Researcher: The binder covers a patch of helices and loops on chorismate mutase from the Terrabacteria group. It is a 94-residue minibinder that presents a sheet of strands to that surface.

Target sequence: METVKAFRGATTVDANTREAILAATRELLTEMIARNKIDPRRVISVFFTATPDLNAAFPAEAARQLGYNDWALLDSVEMAVPGSLPRCIRVLIHAYHGGPGQEVQHVYLREAKTLRPDRVAARD

Starting binder: DKYRYKLLSRLVKKAKKEFGKGMKVIFFLSEDSVILIFSAPSKNASEKEREKLLEKMKKAGEKIVKKLKGAKIKKIIEYSVSSEVRVVFFIKLK

Structure prediction before any mutation:
């Protein structure tokens, strides 16, 4: 039985430039789709947030660049919480999803790997 | 740069002709990287048909990369879902 699932992803961007933002976002979206076997025709919505230090492009443009022109997309700014990870792009995908043995795989790339729920940076 | 863009455009056009209708080949060139994307609709295709198409896309992309001086494949991501098959090349340029 196919149900709606939510997929989280995050990555970081080396610099506040259009090219860097879009390249990082294209990478993150591709990984989220591939690892989860998300059918692009079954996507309901895609939300993007960027930390305030990333304002040279709309991350959602990366989805259109990948050819997903029919997706419902929304860009937003992430709250500027002191001490939070800088130059960070987050993605939330809602899609119909359901296959035998397929659990949701949240995707954390680059410096955003520190945000994974199953990993704690236990460094002193 | 303009030279790499023109060369890549020509190579992609050639690859499109070799695949025929239904195949999309697109790329995005930046200062130090290229993303090269092959996609095709795959509704009603068998698993074997999907595997052959993915292999053809991978070979075509590798052929294009060999003709780009200084290019290295950083990673290849492929997937097959009900509506499409896709191979994405992440390419680093020197």
């Amino acid at each position: 039985m196919e149900t709606v699932k939510a997929f989280r992803g995050a990555t970081t961007v080396d610099a506040n430039t259009r090219e860097a933002i879009l390249a990082a976002t294209r990478e993150l979206l591709t990984e989220m789709i591939a690892r989860n076997k998300i059918d692009p025709r079954r996507v309901i919505s895609v939300f993007f947030t960027a930390t305030p230090d990333l304002n040279a492009a709309f991350p959602a443009e990366a989805a259109r660049q990948l050819g997903y022109n029919d997706w419902a997309l929304l860009d937003s700014v992430e709250m500027a919480v002191p001490g939070s990870l800088p130059r960070c792009i987050r993605v939330l995908i809602h899609a119909y999803h359901g296959g035998p043995g397929q659990e949701v795989q949240h995707v954390y790339l680059r410096e955003a790997k520190t945000l994974r729920p199953d990993r704690v940076a236990a460094r002193d | 740069d303009k030279y790499r863009y023109k060369l890549l455009s020509r190579l992609v056009k050639k690859a499109k002709k070799e695949f025929g209708k239904g195949m999309k080949v697109i790329f995005f060139l930046s200062e130090d990287s290229v993303i090269l994307i092959f996609s095709a609709p795959s509704k009603n295709a068998s698993e074997k048909e999907r595997e052959k198409l993915l292999e053809k896309m991978k070979k075509a992309g590798e052929k294009i990369v060999k003709k780009l001086k200084g290019a290295k494949i950083k990673k290849i991501i492929e997937y097959s879902v009900s509506s499409e098959v896709r191979v994405v090349f992440f390419i680093k340029l020197k």

Modeller: All the structures and outcomes here are computed, with each design judged at its predicted interface; nothing is measured. Each step edits the binder and is compared with the baseline, the best design so far.

Researcher: Binder V81, on the third strand, rests against target K37 and D39. Would V81A disrupt binding?

Modeller: Yes, predicted binding weakens. Alanine keeps D39 but loses K37, and binder E84 leaves target P40. A lone methyl group probably underfills the space. The edit is dropped.

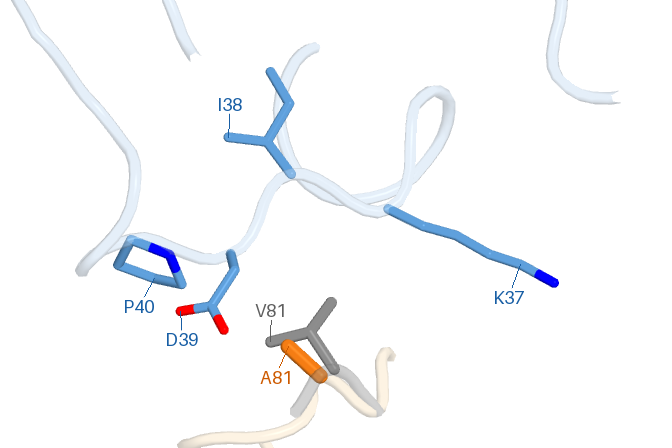
V81A near target K37, D39 and P40, with the old side chain gray, the new one orange and target residues blue. These views use one predicted model apiece and draw its polar contacts as dashes; only those that persist from model to model count as bonds in the text.

Researcher: On the same strand, I77 lies against target T30 and E31. Is I77Q tolerated without loss of affinity?

Modeller: No, predicted affinity falls sharply, and the binder has no reliable placement. Isoleucine likely suits the nonpolar parts of those helix residues better than a flexible amide does. I77 stays.

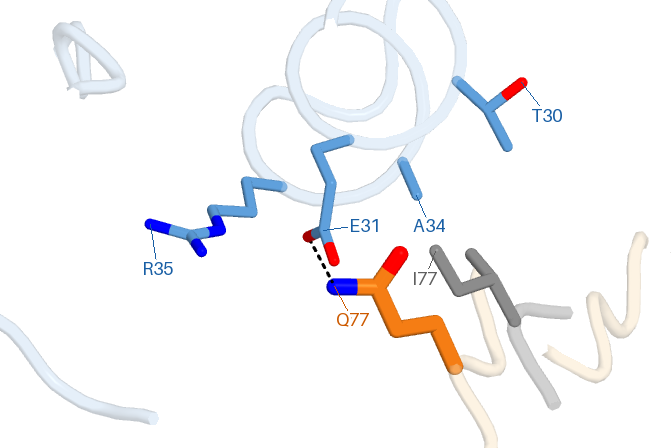
I77Q beside target T30, E31 and A34.

Researcher: Next come I35F, E78L and S80F together. I35, on the second strand, contacts target R26; on the third, E78 grazes target A34 and S80 has no lasting partner. How does this compare with the baseline?

Modeller: It is predicted to bind worse and is dropped. F35 adds target L66, but L78 and F80 find nothing steady, and binder S82 and S83 lose their backbone hydrogen bonds to target D39. The added bulk may shift that loop, though no single edit can be blamed.

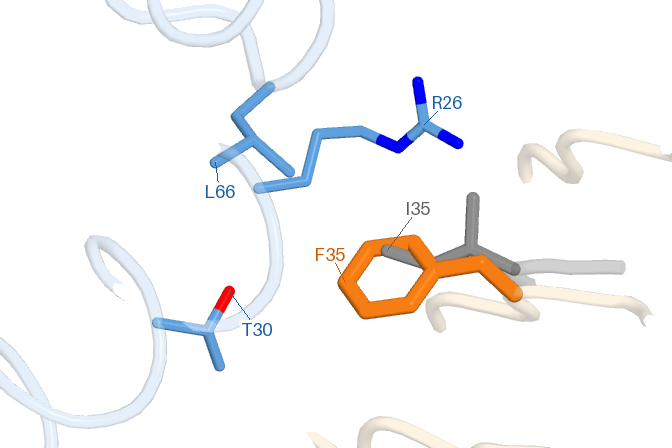
I35F with target R26, T30 and L66.

Researcher: Y79, on the third strand, covers target I33 and A34 and hydrogen-bonds to target Y68. Would Y79Q disrupt binding?

Modeller: Yes, severely in the prediction, which leaves the pose uncertain. Glutamine can hydrogen-bond, but presumably cannot replace the ring over that nonpolar patch. Y79 stays.

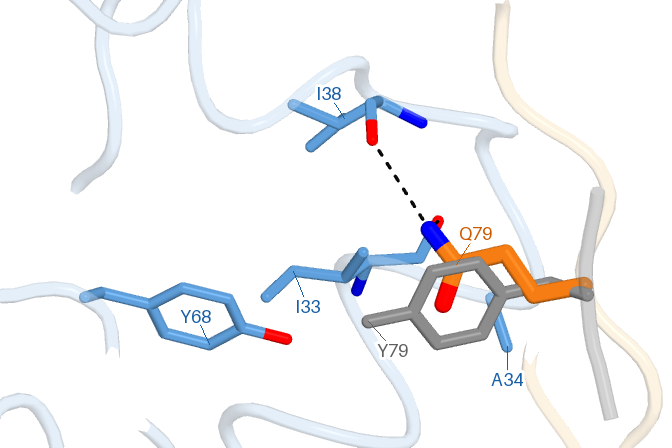
Y79Q among target I33, A34 and Y68.

Researcher: Are I77V, S80D and F90S tolerated together? I77 meets target T30 and E31, S80 lacks a partner, and F90, on the fourth strand, leans on target E27.

Modeller: No, much predicted affinity is lost, so the baseline stands. V77 keeps only T30, D80 and S90 make no steady contact, and binder K75 loses its salt bridge to E27. Shrinking the side chains over the helix may loosen the fit, but the effects cannot be separated.

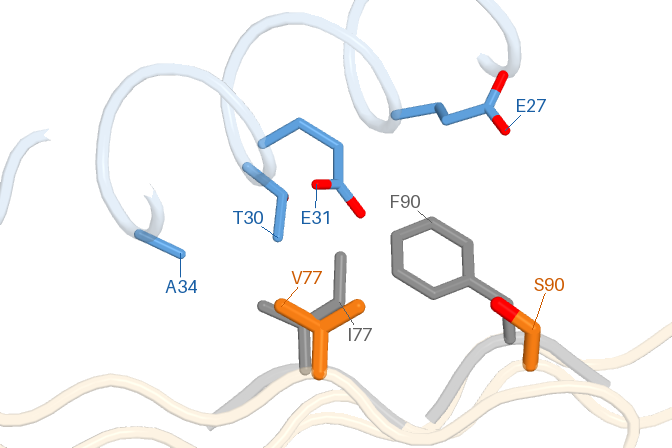
I77V and F90S facing target E27, T30 and E31.

Researcher: E84, on the fourth strand, touches target P40 and hydrogen-bonds to target Y68. Following E84Y, how does the binder compare?

Modeller: It is predicted to bind far worse, with no dependable pose. The ring may be awkward to fit there, but there are no contacts to confirm that. E84 stays.

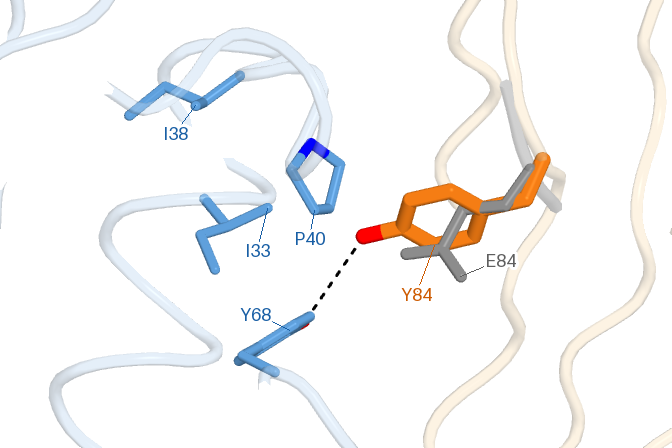
E84Y near target P40 and Y68.

Researcher: Binder I37, on the second strand, only brushes target L66. Would I37A disrupt binding?

Modeller: Yes, modelled binding is weaker. Alanine loses L66, which binder I26 now touches, and E84 loses its hydrogen bond to target Y68. Isoleucine may support the surrounding packing, so even a light contact can matter. I37 stays.

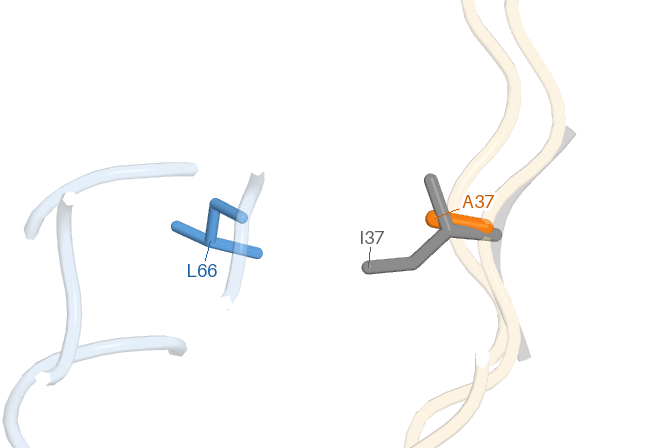
I37A opposite target L66.

Researcher: Is F90Y, by itself, tolerated where the phenylalanine meets target E27?

Modeller: Yes, and predicted affinity even improves, making this the baseline. The contacts don't explain it: tyrosine only skims target E27 and T30, binder I35 eases away from target R26, and the K75 salt bridge to E27 disappears.

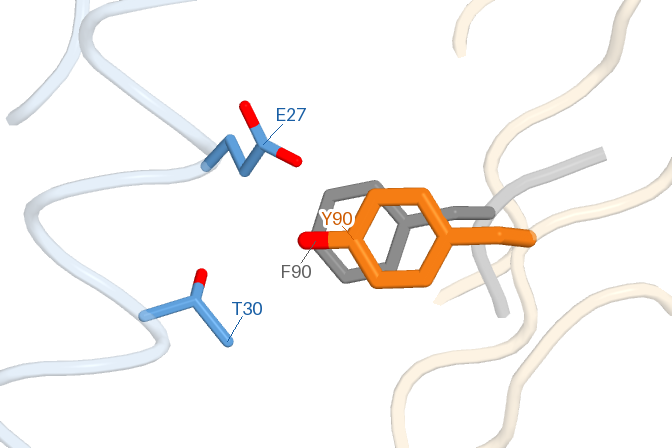
F90Y beside target E27 and T30.

Researcher: Now E84L, R86Q and Y90F, all on the fourth strand. E84 contacts target P40 and Y68, R86 hydrogen-bonds to Y68 and the backbone of target L66, and Y90 skims target E27 and T30. How does this compare?

Modeller: Predicted binding is far worse and the placement unresolved, so all are dropped. Disturbing the hydrogen bonds around Y68 is a plausible cause, though this step isolates nothing.

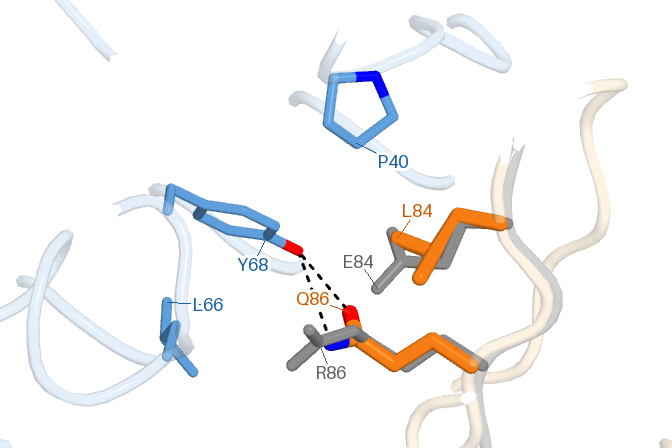
R86Q and E84L around target P40, L66 and Y68.

Researcher: Would F28M, R86V and Y90M disrupt binding? F28, on the first strand, lies against target R26 and Q65; R86 holds target L66 and Y68, and Y90 sits lightly on target E27 and T30.

Modeller: Yes, the predicted loss is large, and no trustworthy pose emerges. Valine cannot make arginine's side-chain hydrogen bonds, and methionine lacks a flat ring; either could contribute. The baseline stands.

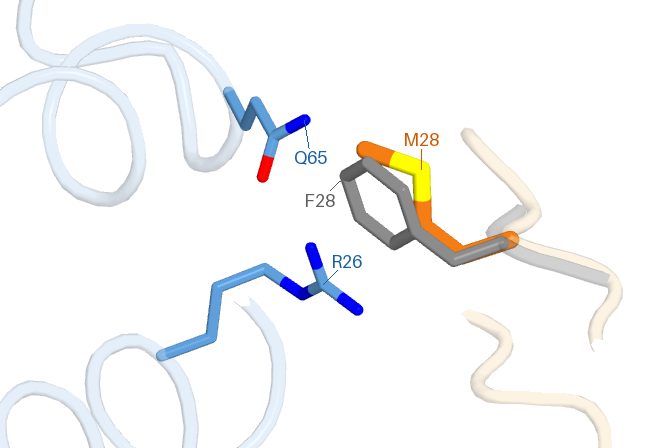
F28M near target R26 and Q65, with the variant overlaid on the earlier design's pose.

Researcher: Back to V81, against target K37 and D39. Is V81Y tolerated?

Modeller: No, predicted affinity drops steeply, and the binder's position becomes uncertain. Since alanine also fared worse, the site seems to prefer something of valine's size. V81 stays.

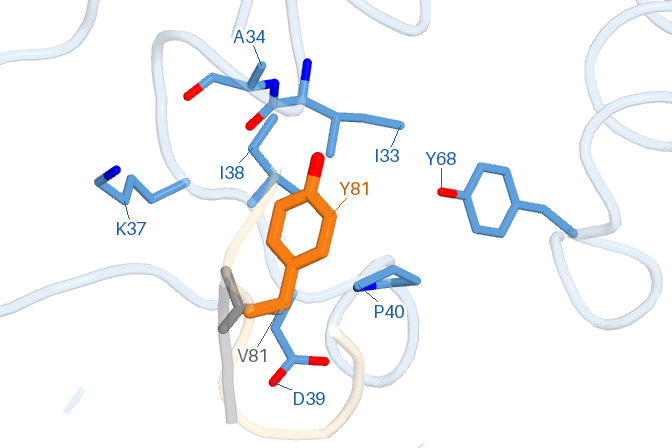
V81Y by target K37, D39 and P40, superimposed on the earlier design's pose.

Researcher: In this baseline, I35 makes only slight contact with target R26. Following I35D, how does the binder compare?

Modeller: It is predicted to bind far better and becomes the baseline. Aspartate forms a salt bridge with R26, while binder K75 regains target E27 and Y90 settles against it, although E84 leaves target P40. The likely gain is a complementary charge where a nonpolar group did little for the arginine.

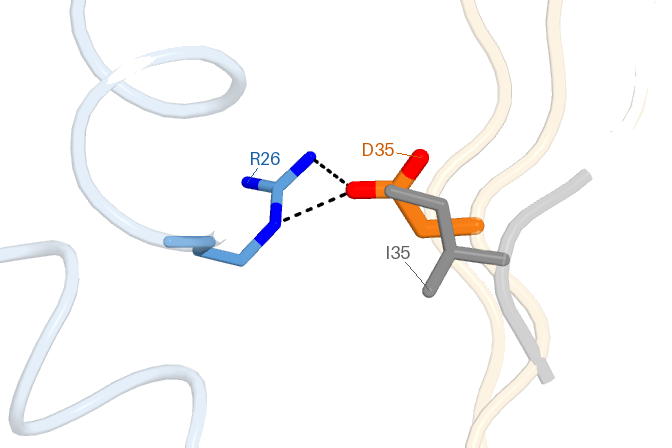
I35D facing target R26.

Researcher: R86 hydrogen-bonds to target Y68 and the L66 backbone. Would R86Q alone disrupt binding?

Modeller: Yes, predicted binding is much weaker. Glutamine loses those bonds and merely grazes target T30 and Y68. Arginine's reach and hydrogen-bond donors appear necessary, consistent with the earlier combinations that replaced it. R86 stays.

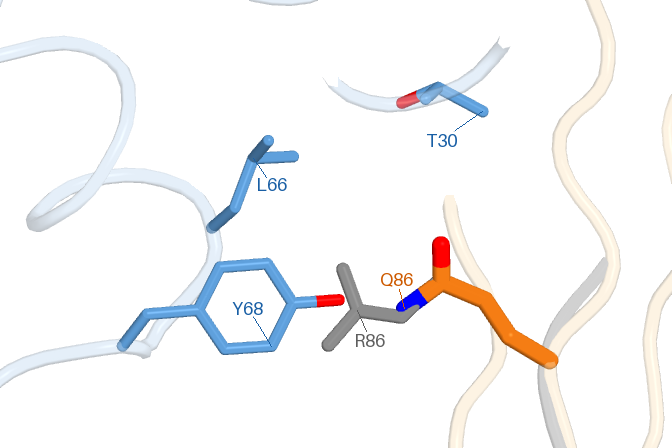
R86Q with target T30, L66 and Y68.

Researcher: Are S30D, V81Y and S82E tolerated? S30, on the first strand, has no steady partner, V81 meets target K37 and D39, and S82, in a loop, bonds to D39 through its backbone.

Modeller: No, predicted affinity falls a long way, and all are dropped. D30 touches target E19 and Y81 keeps valine's partners, but E82 puts negative charge near D39. Binder Y79 trades its bond to target Y68 for the target I38 backbone. V81Y is a suspect, having fared badly alone.

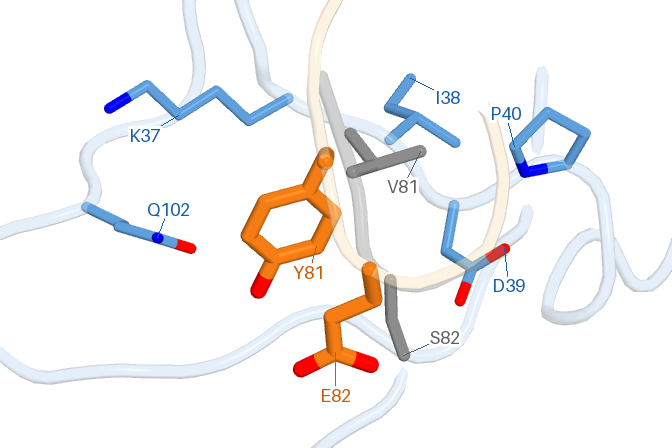
V81Y and S82E along target K37, I38, D39 and P40.

Researcher: K74, on the third strand, has no lasting target contact. How does K74R compare?

Modeller: It is predicted to bind comparably and is not carried forward. Arginine forms a salt bridge with target E27, but binder K75 already pairs with that glutamate, so another positive charge may add little.

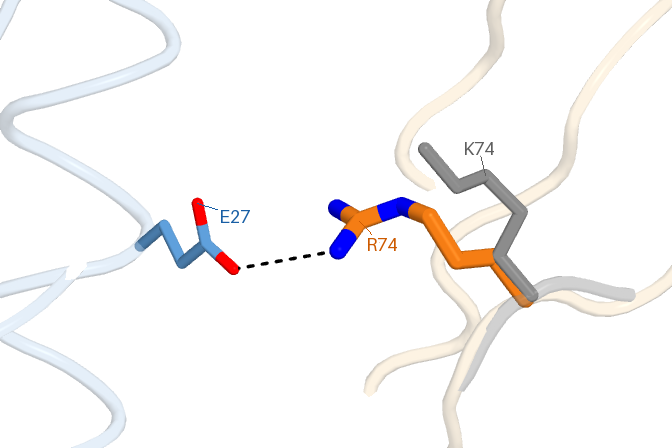
K74R near target E27.

Researcher: E84 now rests against target Y68 and hydrogen-bonds to it. Would E84P disrupt binding?

Modeller: Yes, the modelled loss is large. Proline makes no steady contact, and binder Y79 loses target A34 and Y68, turning toward K37 and I38. Proline lacks both the carboxylate and a backbone NH, so it may also distort the strand. E84 stays.

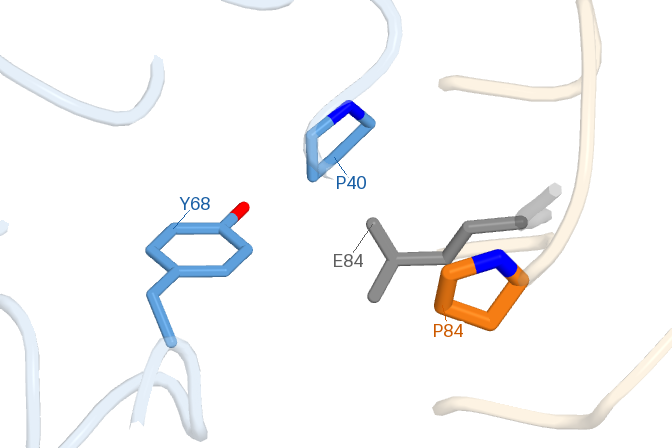
E84P beside target P40 and Y68.

Researcher: Is V81R tolerated in place of the valine against target K37 and D39?

Modeller: No, predicted affinity is far lower. Arginine bonds to the K37 backbone but loses D39, despite their opposite charges. Binder Y79 again loses target A34 and Y68, and S82 its backbone bond to D39. Like tyrosine, arginine is probably too large here. V81 stays.

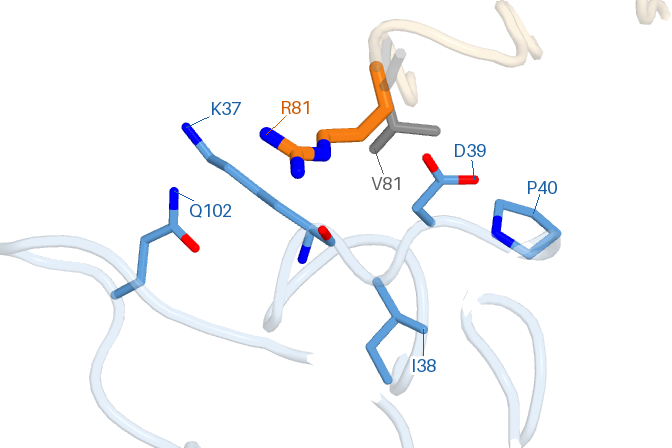
V81R next to target K37, I38 and D39.

Researcher: With E84 still bonded to target Y68, how does E84Y compare on the present baseline?

Modeller: It is predicted to bind worse, though this time it has a defined pose. Tyrosine hydrogen-bonds to Y68 and touches target P40, but binder S82 loses its backbone bond to target D39. Fitting the ring may strain the adjoining loop. E84 stays.

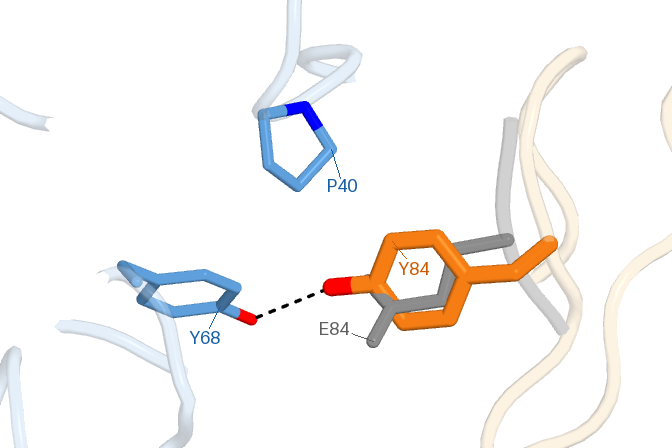
E84Y with target P40 and Y68.

Researcher: Would K74R, S82E and Y90F together disrupt binding? K74 has no steady partner, the S82 backbone bonds to target D39, and Y90 lies against target E27.

Modeller: No, they enhance predicted binding and are all kept. R74 pairs with E27, F90 covers E27 and target T30, and E82 preserves the backbone bond. Binder S30 also meets target E19, and E84 regains target P40. Better packing may outweigh the like charges, with R74 near target R110 and E82 near D39. No edit earns individual credit: K74R alone changed little, and tyrosine earlier beat phenylalanine at position 90.

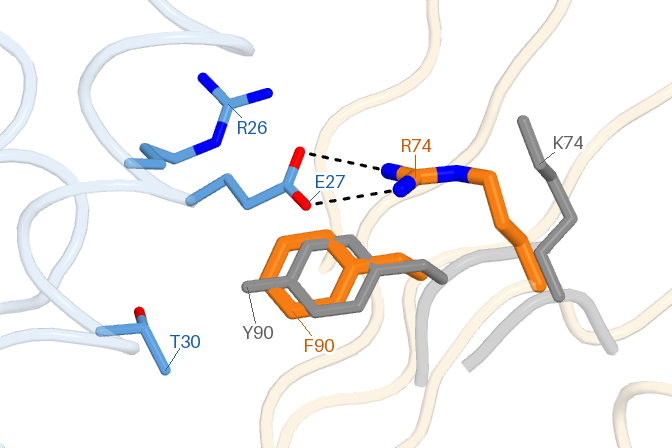
Y90F and K74R by target R26, E27 and T30.

Researcher: Which design is best overall?

Modeller: That one, carrying I35D, K74R, S82E and the original F90. It is predicted to bind far better than the start, with a confidently modelled interface.

Final binder: DKYRYKLLSRLVKKAKKEFGKGMKVIFFLSEDSVDLIFSAPSKNASEKEREKLLEKMKKAGEKIVKKLKGAKIRKIIEYSVESEVRVVFFIKLK

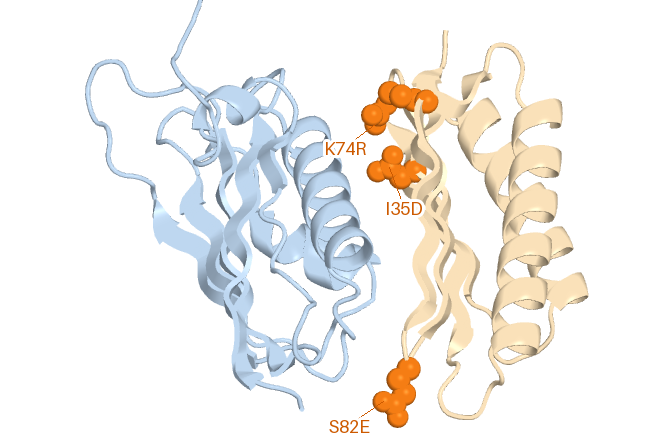
The whole final complex, with the target pale blue, the binder pale orange and side chains that differ from the start as orange spheres.

Researcher: What does this target want from a binder?

Modeller: The predictions favor an acid at binder position 35 to pair with target R26, the clearest gain from a single edit. Along the target helix from E27 to A34, they favor nonpolar I77, the ring of Y79 and an aromatic residue at 90, with K75 supplying positive charge to target E27 and E31.

Target Y68 anchors hydrogen bonds from binder Y79, E84 and R86, with the arginine also reaching the target L66 backbone. Beside target K37 and D39, position 81 does best with compact, branched valine, and the loop at 82 and 83 offers its backbone to D39. Binder I37 is worth keeping despite its light contact.

The predictions argue against glutamine at 77, 79 or 86, shrinking or enlarging 81, and proline or tyrosine at 84. A new contact tends not to pay when it costs the hydrogen bonds to target Y68 or D39.